# Mutating a minibinder against a GNAT family N-acetyltransferase

The target is a GNAT family N-acetyltransferase from the Terrabacteria group.

Target sequence: MRHLGPDEWQIFRDVRLAALKESPHAFGSTWEHEQGRTEDEWRNAVVTRTRFVAESDGQAIGMASVGDTGSGRAGSVTSFWVHPRARGKGVGDALLLATVETARAAGYDELLLWVVEDNAHAQKLYDRHGFTRTGATQLVRPGDDRLEYEMSRTL

Starting binder sequence: MNEYAKKTIAFVLAEVEILKNAPLTEREKKRKAMKIFVEVYKEIDNNKELSKKEKKELKKVLDDIWDKFMPGFW

Predicted starting complex, target first:
Amino acid sequence: MRHLGPDEWQIFRDVRLAALKESPHAFGSTWEHEQGRTEDEWRNAVVTRTRFVAESDGQAIGMASVGDTGSGRAGSVTSFWVHPRARGKGVGDALLLATVETARAAGYDELLLWVVEDNAHAQKLYDRHGFTRTGATQLVRPGDDRLEYEMSRTL
Amino acid sequence: MNEYAKKTIAFVLAEVEILKNAPLTEREKKRKAMKIFVEVYKEIDNNKELSKKEKKELKKVLDDIWDKFMPGFW
């Protein structure tokens, strides 16, 4: 797992767009919307959270991000994706562990995430890493009838 | 674009700008923005003076506003 630096915004853009195209139902945003984002927007995005990529043969095959929820006490995991060809090989476990270790080192008490209700593969991954459902649900986005569930773990 | 649509877009843009600058957590900002957008989408759906096409086009503009001004969620 590798933490992306500020000048690596193109790597983040490319893996983020690949994920949106491959798994549109797992995200609240869309490839169509985000492909139009400017360089300045991507440069900001790569530094607003800690961005990890998993790479194989010079290609990003997964991503995960972690940042402050604004509380100072809890971090959150966002932008979690593993390329289909890399699934079942521990890449998702390694990405999630990187976010947990980063959140612990930052001194957070808790790590949160939201998962779309029909994403059973991601839910199983989070479960084996000590996340449990908090009971909170919300719409994935306005005008969308998909729900997402909040999960949390202690650090 | 009709006057209702212009007023609706202006309202949502103003509310998002307030939230962007508010001293709130990202979860609190998303929760407040969600409430605003859901209420506006319901008002659009219930507006008998708008065609089905006009409702869809206005919601698409609001979708773009949601996606551009909530970057902390991705």

The structures and outcomes described here come from a structural model, so they are plausible predictions that no experiment has checked.

## Step 1: R27N

What happens when an arginine in the binder's second helix becomes a short, neutral asparagine?

Prediction: The mutation is predicted to improve binding. The arginine lies against target W114 and forms a salt bridge with target E150. Asparagine still rests against W114 and hydrogen-bonds to both residues, which suggests that a compact amide fits here better than a long, flexible cation. R27N enters the working design.

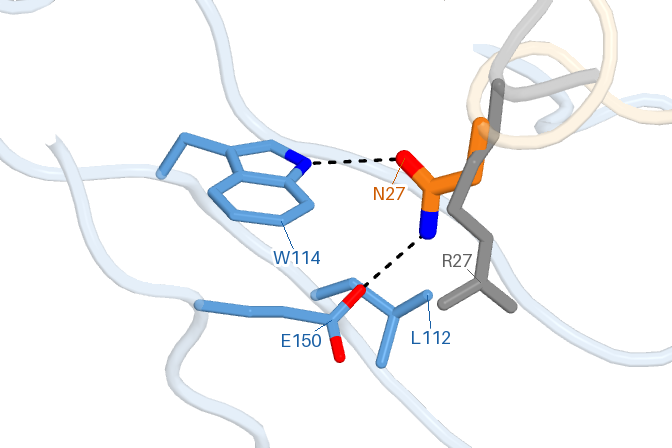
R27N beside target L112, W114 and E150, with the old side chain in gray, the new one in orange and target residues in blue. Only one of the repeated predictions is pictured each time, with dashes for its possible hydrogen bonds; only those that persist from model to model count as bonds in the text.

## Step 2: M34Q + D67N + K68M

What if we put a polar group at binder position 34 and remove two charges from helix 3?

Prediction: Together they are predicted to impair binding severely. Binder Q34 hydrogen-bonds to the backbone of target L139 but gives up methionine's contact with target R141. Binder N67 trades a salt bridge to R141 for a hydrogen bond, and M68 loses the bridge to target E41. The binder also shifts, disturbing contacts elsewhere. No single mutation can be blamed, and none is kept.

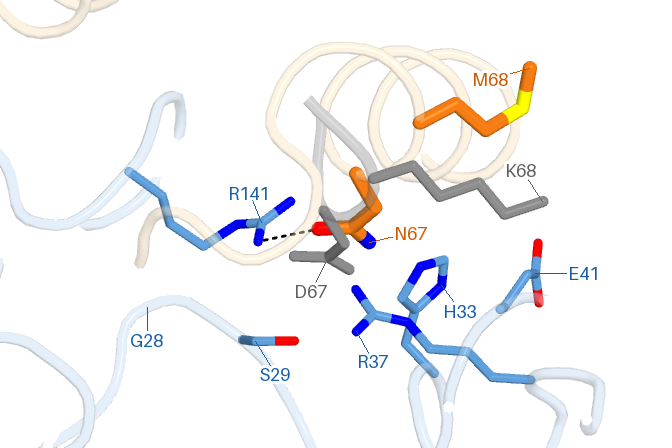
D67N and K68M near target H33, R37, E41 and R141.

## Step 3: F37L + D64E + F73Q + W74Y

How does the binder respond to three smaller side chains in place of aromatics, plus a longer acid?

Prediction: This set is predicted to impair binding. Binder L37 still meets target P142, and E64 loses only a glancing contact. Binder Q73, however, gives up phenylalanine's packing against target R37, E41 and A45, while the terminal residue leaves target R49 and S79 for R16. Lost packing near the tail may contribute. The working design stands.

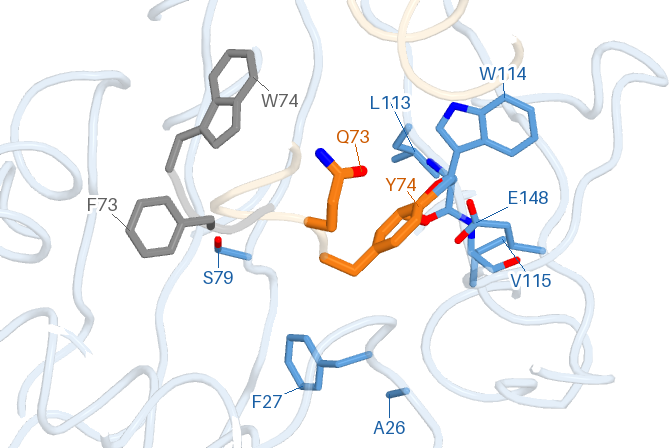
W74Y and F73Q, with the old binder laid onto the new pose, near target F27, S79 and W114.

## Step 4: T25H

Would histidine suit the binder loop just before helix 2?

Prediction: T25H is predicted to impair binding. Threonine rests against target S71, whereas histidine touches both G70 and S71 and hydrogen-bonds to their backbone. Binder W74 gains contacts too. These additions do not explain the outcome, and threonine stays.

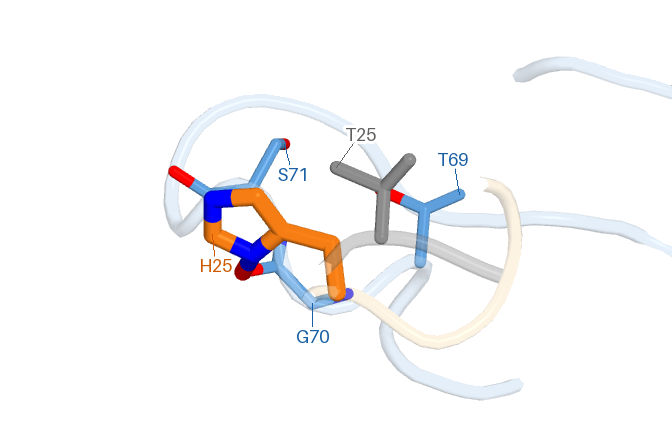
T25H beside target T69, G70 and S71.

## Step 5: K30H

And what does histidine do in place of a lysine in helix 2?

Prediction: Binding is predicted to stay about the same. Both side chains lie against target Q138. Histidine loses the salt bridge to target E148 but adds a hydrogen bond to Q138, perhaps an even exchange. The working design is unchanged.

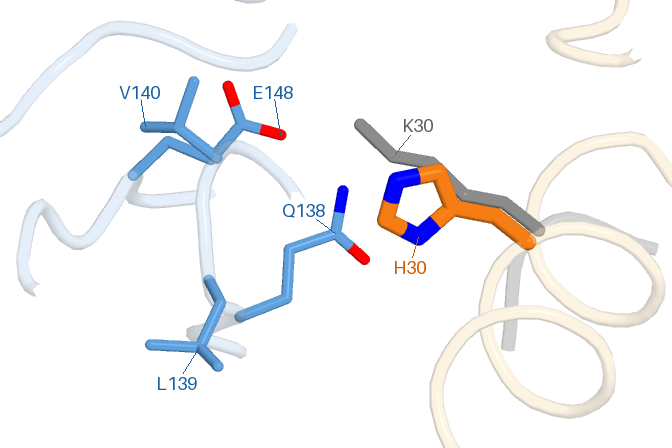
K30H near target Q138, L139, V140 and E148.

## Step 6: L24T + K30G + V38L + W74K

Suppose we remove that lysine's side chain altogether and alter three other positions. What follows?

Prediction: The combination is predicted to impair binding. Binder G30 reaches neither target Q138 nor E148, and K74 lacks tryptophan's packing against target R49. In return, binder T24 grazes target G70 and L38 adds a contact with target L139. Glycine could also loosen helix 2, though its effect is not isolated. The set is dropped.

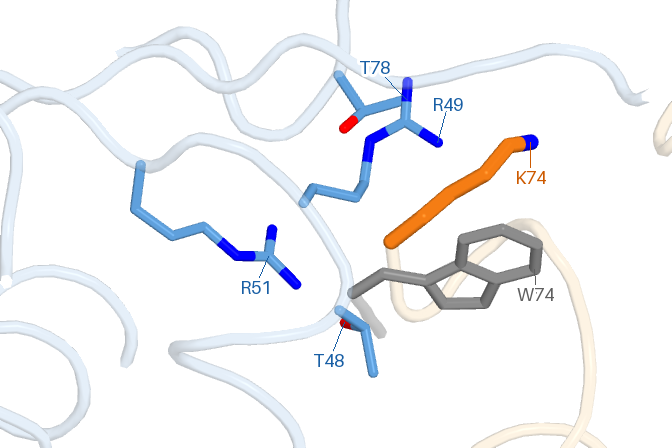
W74K near target T48, R49, R51 and T78.

## Step 7: E39D

Does shortening an acid in helix 2 matter?

Prediction: Little change in binding is expected. Neither glutamate nor aspartate makes a lasting contact with the target, and the charge is the same, so the interface probably has little to respond to. Binder E39 remains.

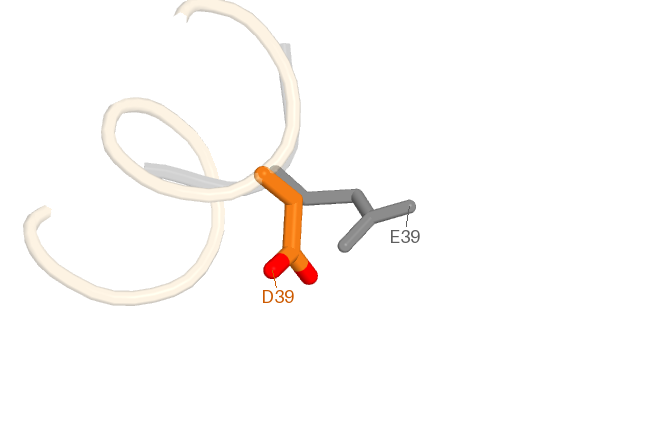
E39D, with no target residue close enough to be drawn.

## Step 8: M34Y

What does an aromatic ring do in place of the helix 2 methionine?

Prediction: M34Y is predicted to impair binding greatly. Methionine nestles against target L139, R141 and P142, but with tyrosine the binder can no longer be placed reliably. A likely reading is that this patch accommodates a flexible chain better than a bulky, rigid ring. We keep methionine.

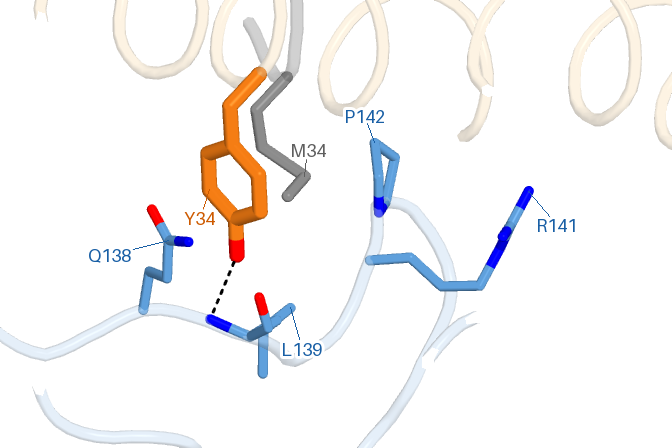
M34Y beside target Q138, L139, R141 and P142.

## Step 9: W74Q

What if the binder ends in glutamine instead of tryptophan?

Prediction: Modelled binding is essentially unchanged. Tryptophan's packing against target R49 and its backbone hydrogen bond with S79 give way to a backbone hydrogen bond with target R51. Binder D67 also loses its hydrogen bond to target H33. The large ring appears dispensable, but the working design stays as it is.

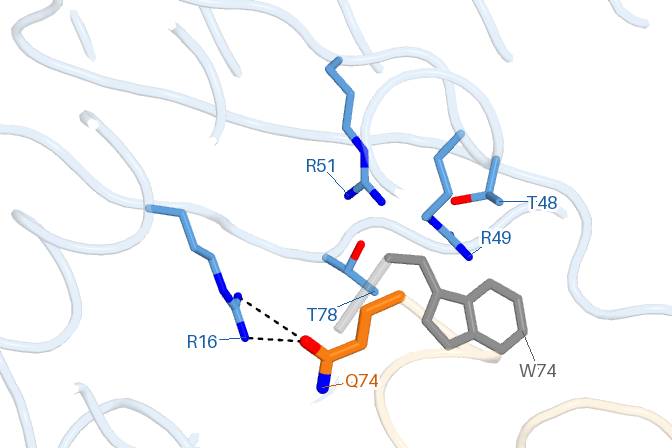
W74Q near target R16, R49, R51 and T78.

## Step 10: T25Q + E26D + V38I + D63Y

How do three fairly conservative mutations fare alongside an acid-to-tyrosine swap?

Prediction: They are predicted to impair binding sharply. In the working design, binder E26 and D63 form salt bridges with target R49 and R141, while binder T25 and V38 touch target S71 and P142. The variant has no dependable placement, so we cannot read its contacts or single out a cause. All four are discarded.

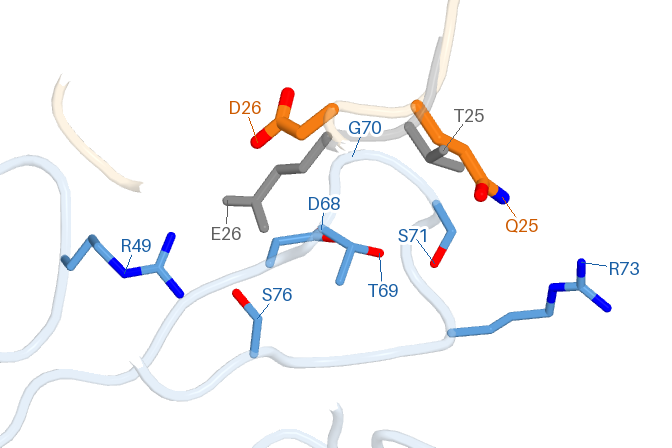
E26D and T25Q near target R49, T69, S71 and S76.

## Step 11: K30H + F37I + P71Q + W74Q

What happens when the mutations of steps 5 and 9 return with two new partners?

Prediction: This combination is predicted to improve binding. Binder H30 again hydrogen-bonds to target Q138, and I37 preserves the contact with target P142. Binder Q71 leans against target R37, where proline had no lasting contact. Binder Q74 now hydrogen-bonds to target R16 and R37, besides its backbone bond with R51.

Since K30H and W74Q each changed little alone, the gain presumably involves the new partners or an interplay among the four. Removing proline may let the tail settle differently. All four join the working design.

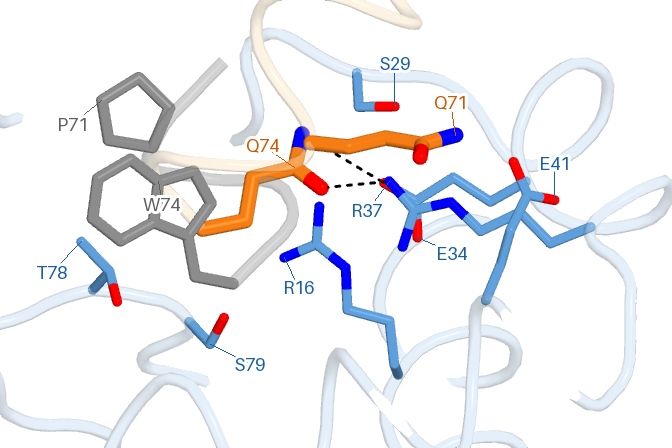
W74Q and P71Q near target R16, R37, E41 and S79.

## Step 12: K68D

What comes of reversing a charge in helix 3?

Prediction: Binding is predicted to hold about level. The lysine's salt bridge to target E41 is replaced by a backbone hydrogen bond with target H33. Binder D63 loses its bridge to target R141, while other binder residues gain contacts with target G28 and T30. Gains may offset losses, and lysine is retained.

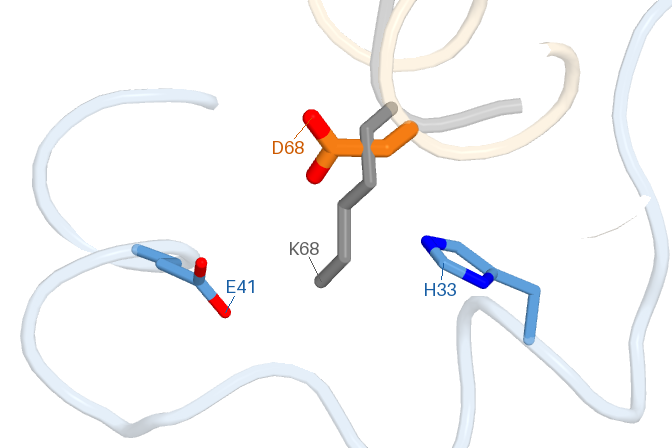
K68D beside target H33 and E41.

## Step 13: E26T + Y41Q + D64N + W66F

What if we neutralize two acids and exchange two aromatics?

Prediction: These mutations are predicted to impair binding heavily. Beforehand, binder Y41 and W66 both lie against target P142, E26 pairs with target R49, and D64 hydrogen-bonds to target H33. Afterward, the binder's position is too uncertain to interpret. Reduced aromatic cover around P142 is one possible cause among several. We keep none of them.

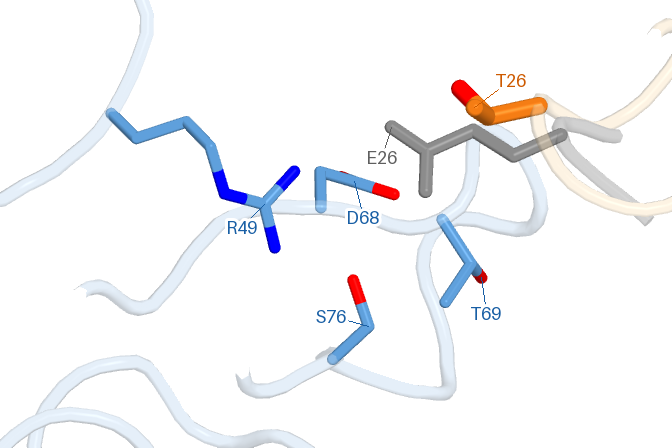
E26T, with the variant laid onto the earlier design's pose, near target R49, D68, T69 and S76.

## Step 14: E49D + D67L + K68D

How does the charge reversal behave with a leucine next door and a shorter acid in a loop?

Prediction: No clear change in binding is predicted. Binder position 49 stays out of contact. Binder L67 exchanges aspartate's hydrogen bond to target S29 for packing and still touches target H33, to which binder D68 hydrogen-bonds. Salt bridges to target E41 and R141 disappear, possibly cancelling any benefit. The set is not adopted.

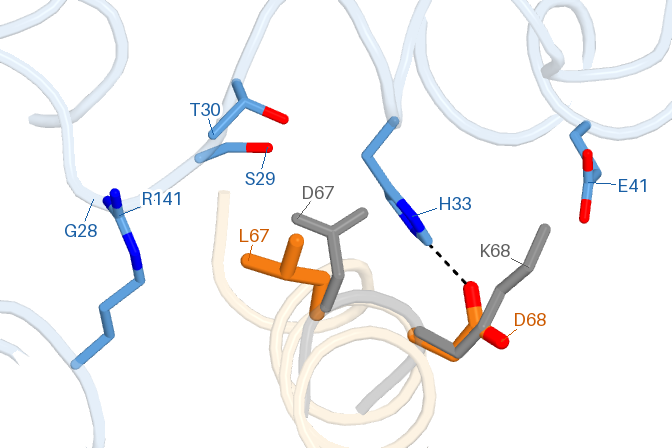
D67L and K68D near target S29, H33, E41 and R141.

## Step 15: E26R + N27G + Q71E

What do an arginine and a glycine early in helix 2 do, together with a new acid in helix 3?

Prediction: The trio is predicted to impair binding strongly. Binder R26 keeps the backbone hydrogen bond with target T69 but brings positive charge close to target R49. Binder G27 loses the contacts with target W114 and E150. Binder E71 gains a salt bridge to target R37 and a hydrogen bond to H33, yet sits near the target's acidic E41. Repulsion and lost contacts could both contribute. The working design stands.

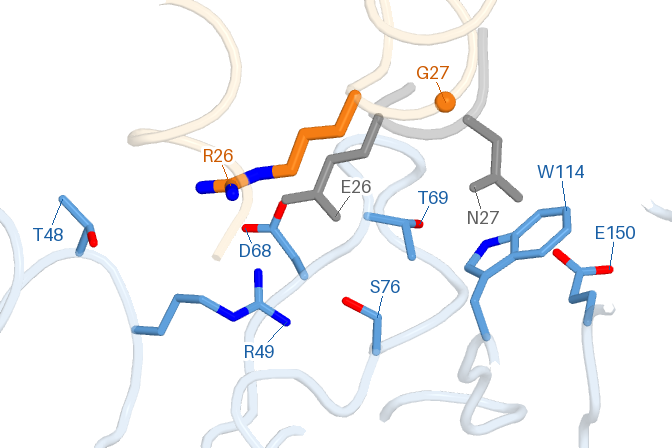
E26R and N27G near target R49, T69, W114 and E150.

## Step 16: E26S + V38M + D64N + D67Y

What about serine at binder position 26, with two more acids removed and a longer side chain at 38?

Prediction: Expected binding remains much as before. Binder S26 loses the bridge to target R49 but holds the backbone bond with T69, and N64 only brushes target H33. Binder M38 extends to target G143, while Y67 spreads over target S29, T30 and H33 and hydrogen-bonds to R141. The R49 bridge thus seems replaceable, at least in this company. Nothing is carried forward.

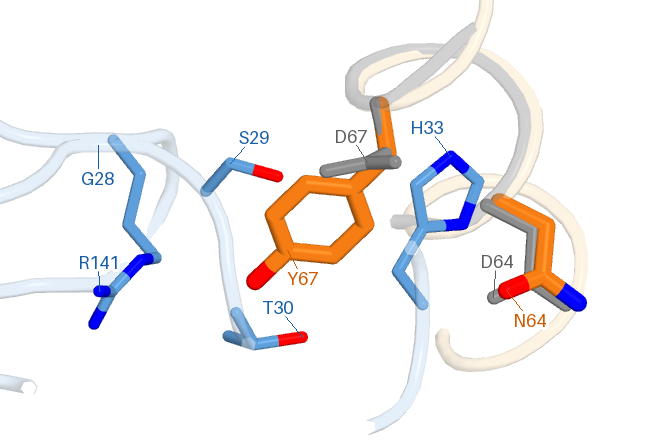
D67Y and D64N near target S29, T30, H33 and R141.

## Step 17: D63E + D64K + D67L

What happens when three helix 3 aspartates become glutamate, lysine and leucine?

Prediction: Together they are predicted to improve binding. Binder E63 maintains the salt bridge to target R141, and L67 lies against target S29 and H33. Binder K64 loses aspartate's hydrogen bond to H33, but Q71 gains one, and Q74 adds a backbone bond with target T78.

Unlike in step 14, leucine arrives with the bridges to target R141 and E41 intact. That may matter, though no mutation is isolated. All three enter the working design.

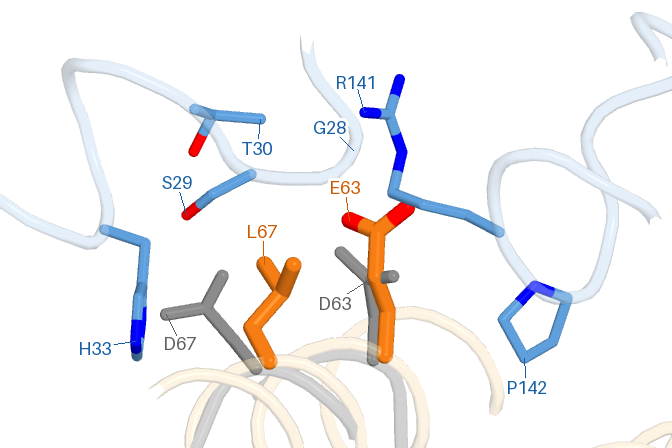
D67L and D63E near target S29, H33, R141 and P142.

## Step 18: H30T + M34E + K64H + W66I

How does an acid at binder position 34 fare with changes at 30, 64 and 66?

Prediction: The set is predicted to impair binding severely. Binder H30, M34 and W66 had all touched the target stretch from Q138 to P142, while K64 only skimmed target H33. No trustworthy arrangement emerges for the variant. Putting charge against target L139 and P142 is a plausible cost, as is removing tryptophan. None is kept.

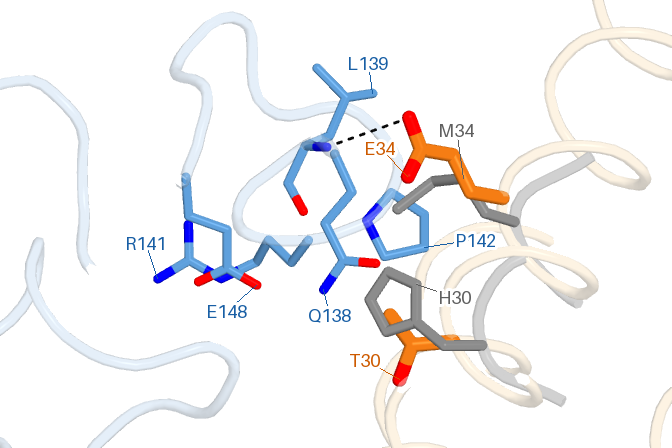
M34E and H30T near target Q138, L139, R141 and P142.

## The resulting design

The best design is that of step 17, carrying R27N + K30H + F37I + D63E + D64K + D67L + P71Q + W74Q. It is predicted to bind far better than the start, and its interface is modelled with confidence.

Final binder sequence: MNEYAKKTIAFVLAEVEILKNAPLTENEKHRKAMKIIVEVYKEIDNNKELSKKEKKELKKVLEKIWLKFMQGFQ

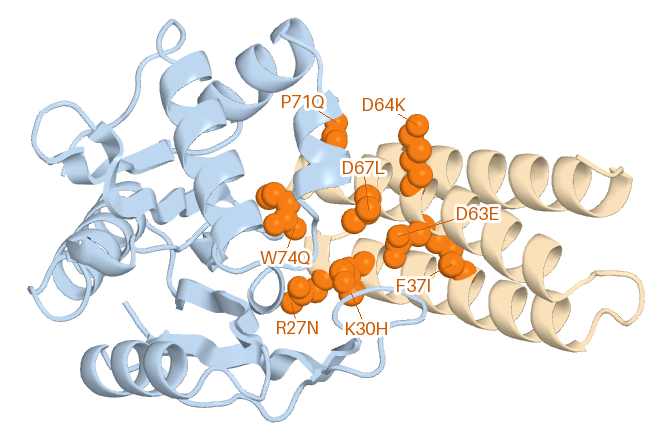
The whole final complex, with the target pale blue, the binder pale orange and side chains that differ from the start as orange spheres.

## What does this target want from a binder?

The predictions favor hydrophobic cover around target P142, supplied by binder M34, I37, Y41 and W66. Flexible methionine is strongly preferred to tyrosine at 34, and every set that replaces M34 or W66 fares much worse.

Early in helix 2, they favor a short amide at binder position 27 for target W114 and E150, the only gain traced to one mutation. Threonine is preferred to histidine at 25, and either lysine or histidine serves at 30. Position 26 holds target T69 through its backbone, with glutamate pairing with target R49, although serine is tolerated in one combination.

In helix 3 and the tail, the favored arrangement has an acid at 63 facing target R141, leucine at 67 against target S29 and H33, and glutamines at 71 and 74. These are supported as combinations, not as individual gains.

The predictions argue against a bulky ring at 34 and, less directly, against glycine at 27 or 30, positive charge beside target R49, and giving up binder F73. They also caution against choosing a mutation just because it adds contacts, as T25H does.